Researcher: How does the starting design sit on its target, the copper chaperone PCu(A)C from Variovorax?

Target: MVHAHEYSAGALKIVHPFAAVSPPGATSGAAFIVRIENARPEQDRLIRATSPIASQVLLHQHETTSNGVMKMREVGFISVEGGANTNLGRDSGYHLMLHKLQKPLVAGDKFPATLYFERAGPVEVHFAVTPSASGSADKVQHHKH

Starting minibinder: DRLAAFIEGKLSERTKRFVKSYGLSAKNASFASLKRFVSVFENNPKLFRGLSQEQKDAVVGFYVLYDDEKNQ

Modelled complex:
Amino acid sequence: MVHAHEYSAGALKIVHPFAAVSPPGATSGAAFIVRIENARPEQDRLIRATSPIASQVLLHQHETTSNGVMKMREVGFISVEGGANTNLGRDSGYHLMLHKLQKPLVAGDKFPATLYFERAGPVEVHFAVTPSASGSADKVQHHKH
Amino acid sequence: DRLAAFIEGKLSERTKRFVKSYGLSAKNASFASLKRFVSVFENNPKLFRGLSQEQKDAVVGFYVLYDDEKNQ
Repeated sequence: MVHAHEYSAGALKIVHPFAAVSPPGATSGAAFIVRIENARPEQDRLIRATSPIASQVLLHQHETTSNGVMKMREVGFISVEGGANTNLGRDSGYHLMLHKLQKPLVAGDKFPATLYFERAGPVEVHFAVTPSASGSADKVQHHKH
Repeated sequence: DRLAAFIEGKLSERTKRFVKSYGLSAKNASFASLKRFVSVFENNPKLFRGLSQEQKDAVVGFYVLYDDEKNQ
């Protein structure tokens, strides 16, 4: 991998899994993926994620209502559209929530996780716990749809 | 503003009341009020562990927003 921890799973390329630093004593955490590239025309779905550092990993989606109010809800999957990039970054509509963490997420730490894709199958990745400067680590060019 | 939108959109009424009891609401949303809120939990790790899961997720969400704002 060149720099930001890129992982391959079939036609998918998972770019830069990272997690936010958590407050002291925290037993919950938020994790993100800069992008998932899908080189095939057929969509895939991220349907499940697990990590040994948490009892549960949930897929969450942000929805903005017609009144401009954002809502966060657990979803059964996150679509990874064919021939496109899917963003699970801090400002996207999707992210991962870790529940019942064994210890708070500390800058510089890494933790393993398994992402389960419907078509591509399971892929092992490492999430890097990044400090407040994670925006600069997110310099890999996003391609707008 | 992302902070006000988070408070109004992602939190149940119960969780909004919890957050407001620590001095943070959509009406007073600012970097200063966010910093004060986050500091309570930074200085009291045991307080975090006593929260419900919904409250824990909210505090984590505020911490992410604080971290982002701090670096802008």

Modeller: The binder's helix 4 lies across target V21 to G29 and reaches R90, M97 and H99. Its helix 1 meets the strand carrying target M70, and a loop rests on target P24 to T27. All structures and binding effects here are predictions from scoring modelled interfaces, not measurements.

Researcher: Round one mutates the binder from K to R at position 10 and F to Y at position 48. What happens?

Modeller: Predicted affinity is lower, and no reliable pose emerges. K10 touched target H62 and M72, while F48 lay against target G25 to T27. Both replacements are larger, but either could be responsible.

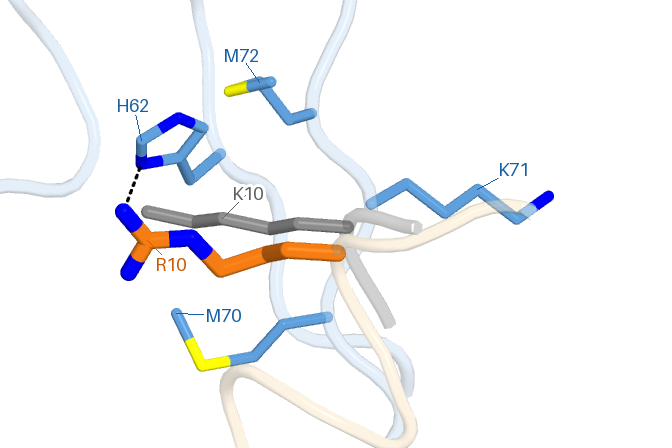
K to R at position 10 beside target H62, M70, K71 and M72, with the old side chain gray, the new orange and the target blue. Each close-up shows one of several predicted models, with close polar atoms joined by dashes; some don't hold up in repeat predictions, and the text doesn't count them.

Researcher: What about K to D at position 56 with D to L at position 67?

Modeller: The pair is predicted to boost binding and becomes the current lead. K56 hydrogen-bonded to target T27; D56 bonds to both T27 and S28, including their backbone, which plausibly suits a short carboxylate. L67 gives up a salt bridge to target R90 and only grazes V21 and P131.

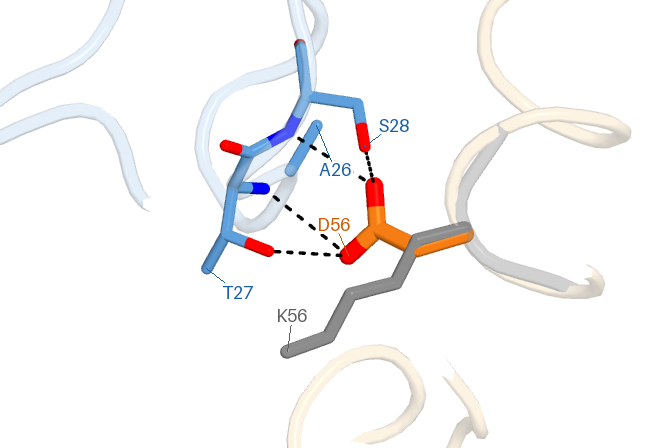
K to D at position 56, with target A26, T27 and S28.

Researcher: And Y to V at position 63?

Modeller: Predicted affinity is much lower, with no dependable pose. The binder's Y63 ring covered target V21, S22 and P23, and valine is probably too short to do so.

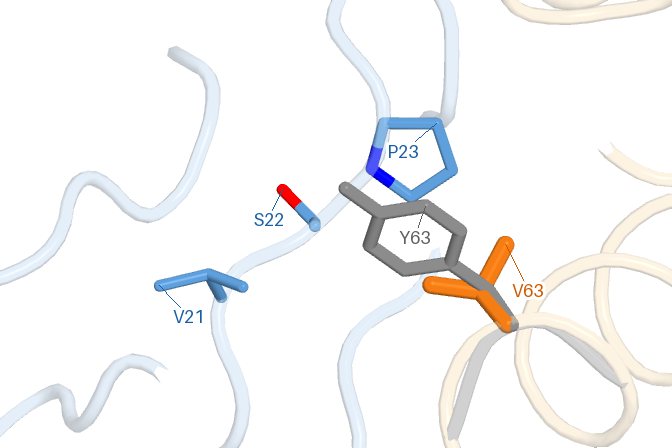
Y to V at position 63, overlaid on the earlier pose, with target V21, S22 and P23.

Researcher: Next come G to E at position 9 and D to L at position 56.

Modeller: This is far inferior by the score, and its placement is uncertain. Leucine cannot reproduce D56's side-chain hydrogen bonds to target T27 and S28, while glutamate may crowd the strand around target M70.

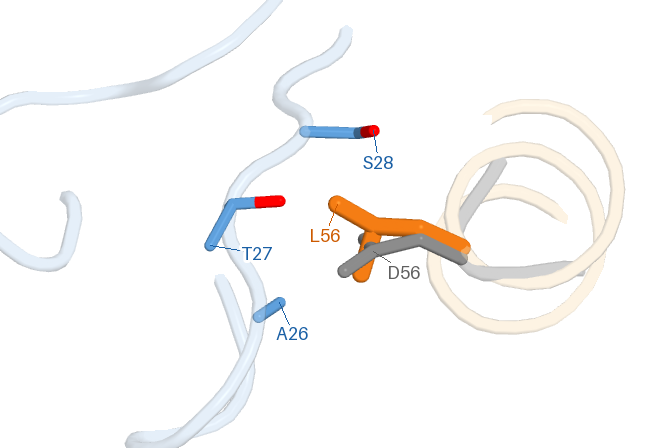
D to L at position 56, overlaid on the earlier pose, with target A26, T27 and S28.

Researcher: How do P to V at position 45 and L to E at position 65 fare?

Modeller: They are predicted to diminish binding sharply, leaving no trustworthy pose. Binder P45 rested on target P24, and L65 just brushed target R90. Losing proline might loosen the loop, though the cause is unresolved.

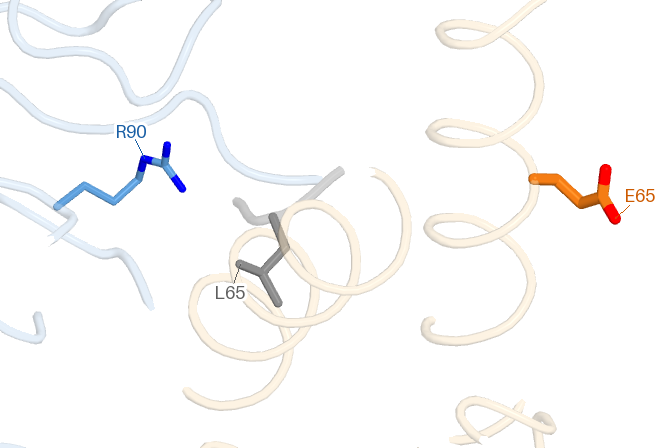
L to E at position 65, overlaid on the earlier pose, with target R90.

Researcher: Suppose we take Q to Y at position 53 and V to I at position 60.

Modeller: Predicted affinity is far lower, without a settled pose. Binder Q53 hydrogen-bonded to target S28 and touched H99, and V60 also sat against S28. Extra bulk at either position may not fit.

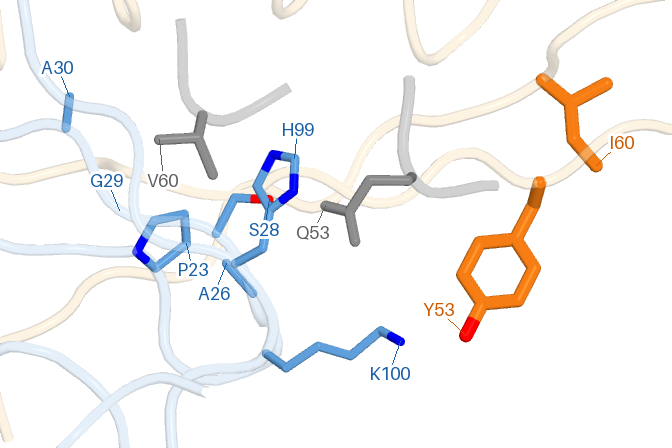
Q to Y at position 53 and V to I at position 60, overlaid on the earlier pose, with target P23, A26, S28, G29, A30, H99 and K100.

Researcher: What does D to L at position 57 do?

Modeller: It is predicted to diminish binding greatly, and no convincing pose remains. D57 hydrogen-bonded to target S28 and H99, links that a hydrocarbon side chain cannot make.

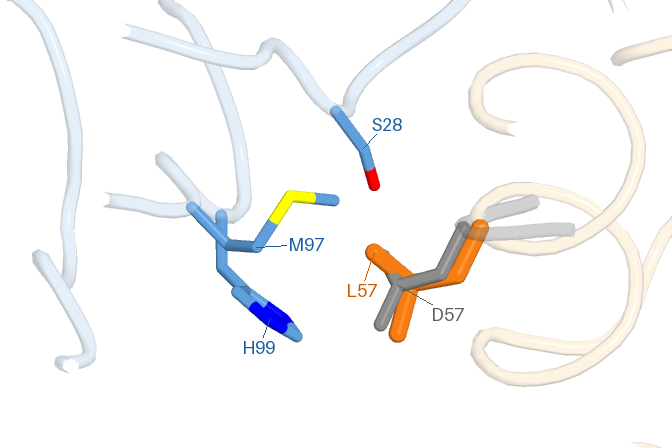
D to L at position 57, with target S28, M97 and H99.

Researcher: And R to W at position 2 with P to Y at position 45?

Modeller: By the score that is far inferior, with the pose in doubt. The binder loses R2's salt bridge to target D91 and the proline that sat on target P24. Either loss could matter.

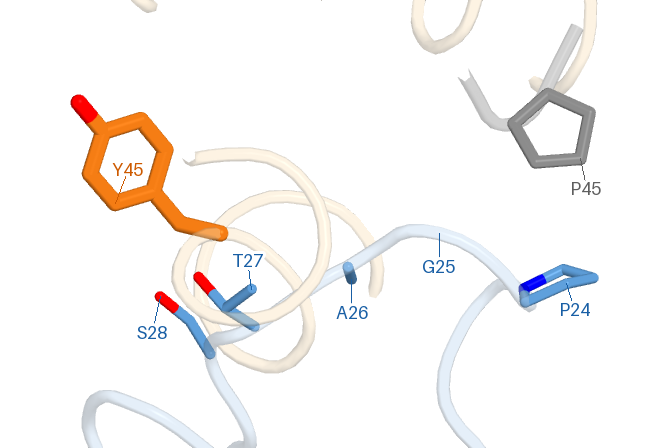
P to Y at position 45, overlaid on the earlier pose, with target P24 through S28.

Researcher: What comes of K to S at position 10?

Modeller: Predicted affinity is higher, making this the current lead. K10 leaned on target H62 and M72. S10 keeps the backbone-to-backbone hydrogen bond with M70 and adds bonds to the backbone of M70 and M72. A small hydroxyl seems well suited to this exposed strand edge.

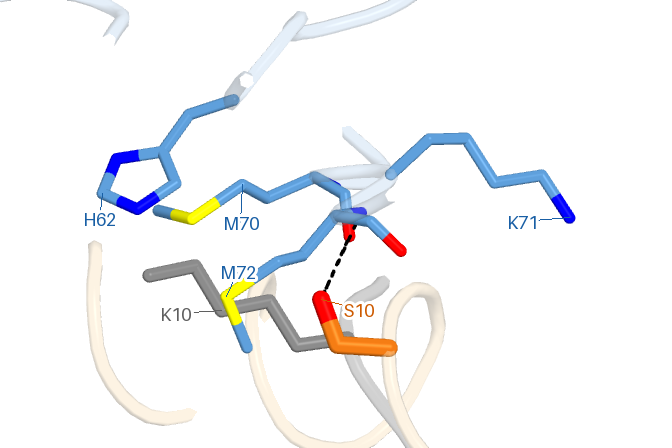
K to S at position 10, with target H62, M70, K71 and M72.

Researcher: Now G to L at position 9 and L to I at position 67?

Modeller: Together they are predicted to diminish binding severely. Light contacts become firmer, L9 with target V69 and M70, and I67 with target V21 and P131. However, binder S10 loses its hydrogen bonds to the strand, so bulk at position 9 may hold it away.

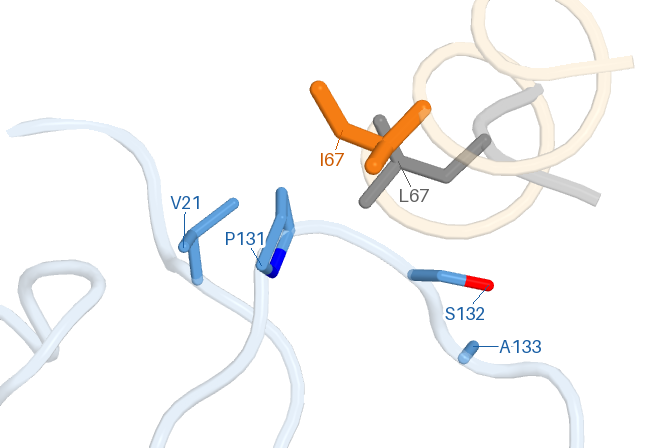
L to I at position 67, with target V21, P131, S132 and A133.

Researcher: How about D to Q at position 1 and D to K at position 56?

Modeller: The result is inferior by the score. Position 1 has no lasting target contact either way. K56 only skims target T27 and S28, so losing the aspartate's hydrogen bonds is the likelier cause.

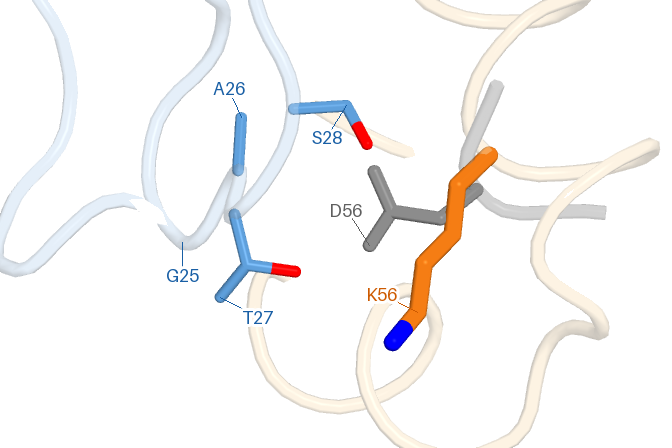
D to K at position 56, with target G25 through S28.

Researcher: And D to H at position 57?

Modeller: Predicted affinity is much lower. H57 rests against target M72 and M97 but loses the bonds to S28 and H99, and binder Q53 also lets go of S28. As with leucine, the missing carboxylate is the probable explanation.

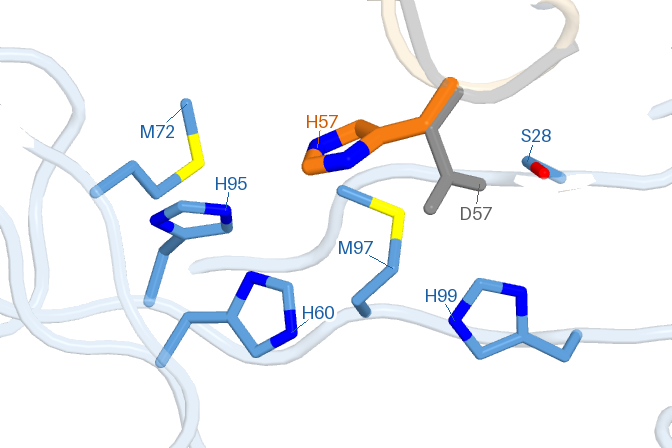
D to H at position 57, with target S28, H60, M72, H95, M97 and H99.

Researcher: What follows from G to M at position 61 and L to F at position 65?

Modeller: The variant is superior by the score and becomes the current lead. Where glycine made no steady contact, M61 nestles against target M72, H95 and M97, apparently filling a largely nonpolar space. Neither residue at 65 keeps a target contact, but the mutations are not tested separately.

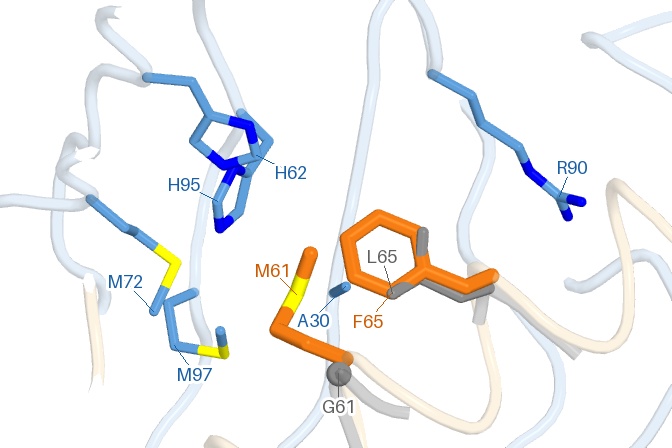
G to M at position 61 and L to F at position 65, with target A30, H62, M72, R90, H95 and M97.

Researcher: Take E to T at position 8 with D to S at position 56.

Modeller: Predicted affinity is essentially unchanged, so the current lead stays. T8 touches target V69 more lightly than E8 did. S56 loses the bonds to the target backbone but still hydrogen-bonds to T27 and S28, which may be enough.

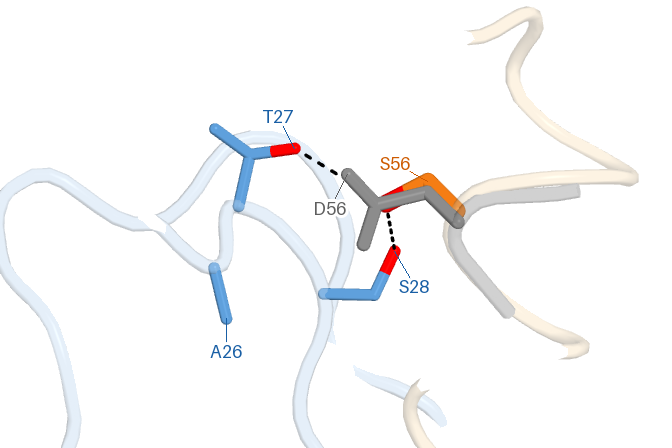
D to S at position 56, with target A26, T27 and S28.

Researcher: What of F to W at position 48 and K to Q at position 70?

Modeller: They are predicted to diminish binding substantially. W48 keeps phenylalanine's contacts with target P23, G25 and A26 and adds a hydrogen bond to P24's backbone. Binder position 70 stays off the interface. These contacts do not explain the drop.

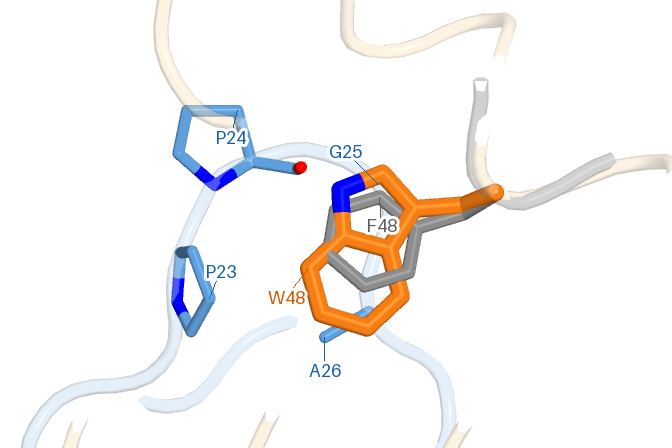
F to W at position 48, with target P23 through A26.

Researcher: And F to Q at position 48?

Modeller: This is inferior by the score. Q48 trades contact with target P23, G25 and A26 for P24 alone, and binder P45, D56 and Y63 each lose a contact. The phenyl ring may help seat the binder on this loop.

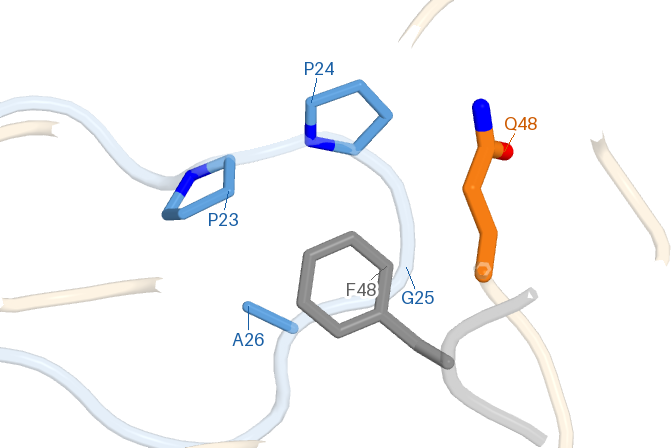
F to Q at position 48, with target P23 through A26.

Researcher: Which design comes out best overall?

Modeller: The one carrying S10, D56, M61, F65 and L67. It is far superior to the start by the score, with a confidently modelled interface.

Final design: DRLAAFIEGSLSERTKRFVKSYGLSAKNASFASLKRFVSVFENNPKLFRGLSQEQDDAVVMFYVFYLDEKNQ

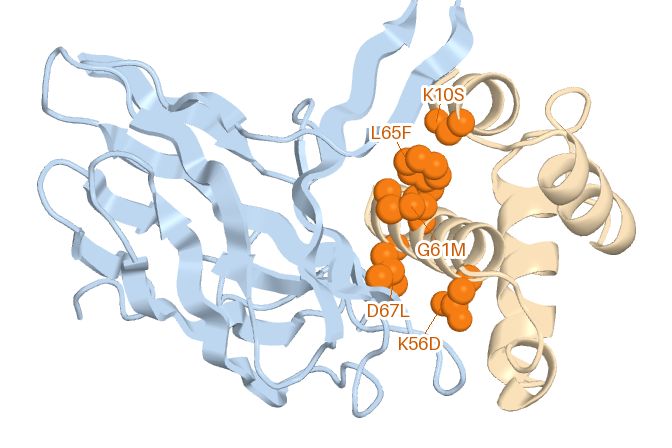
The final complex, with the target pale blue, the binder pale orange and side chains that differ from the start as orange spheres.

Researcher: So what does this target want from a binder?

Modeller: The predictions favor short hydrogen-bonding side chains facing target T27, S28 and H99: aspartate at binder position 57, and aspartate or perhaps serine at 56. Along the target's P23 loop, they favor tyrosine at 63 and phenylalanine at 48. Serine at 10 suits the M70 strand, and methionine at 61 appears to suit target M72, H95 and M97.

They disfavor leucine or histidine at 57, valine at 63 and glutamine at 48. Evidence from paired mutations, which is less certain, also argues against leucine or lysine at 56, larger rings at 48, and replacing the binder's R2, G9, P45, Q53 or V60.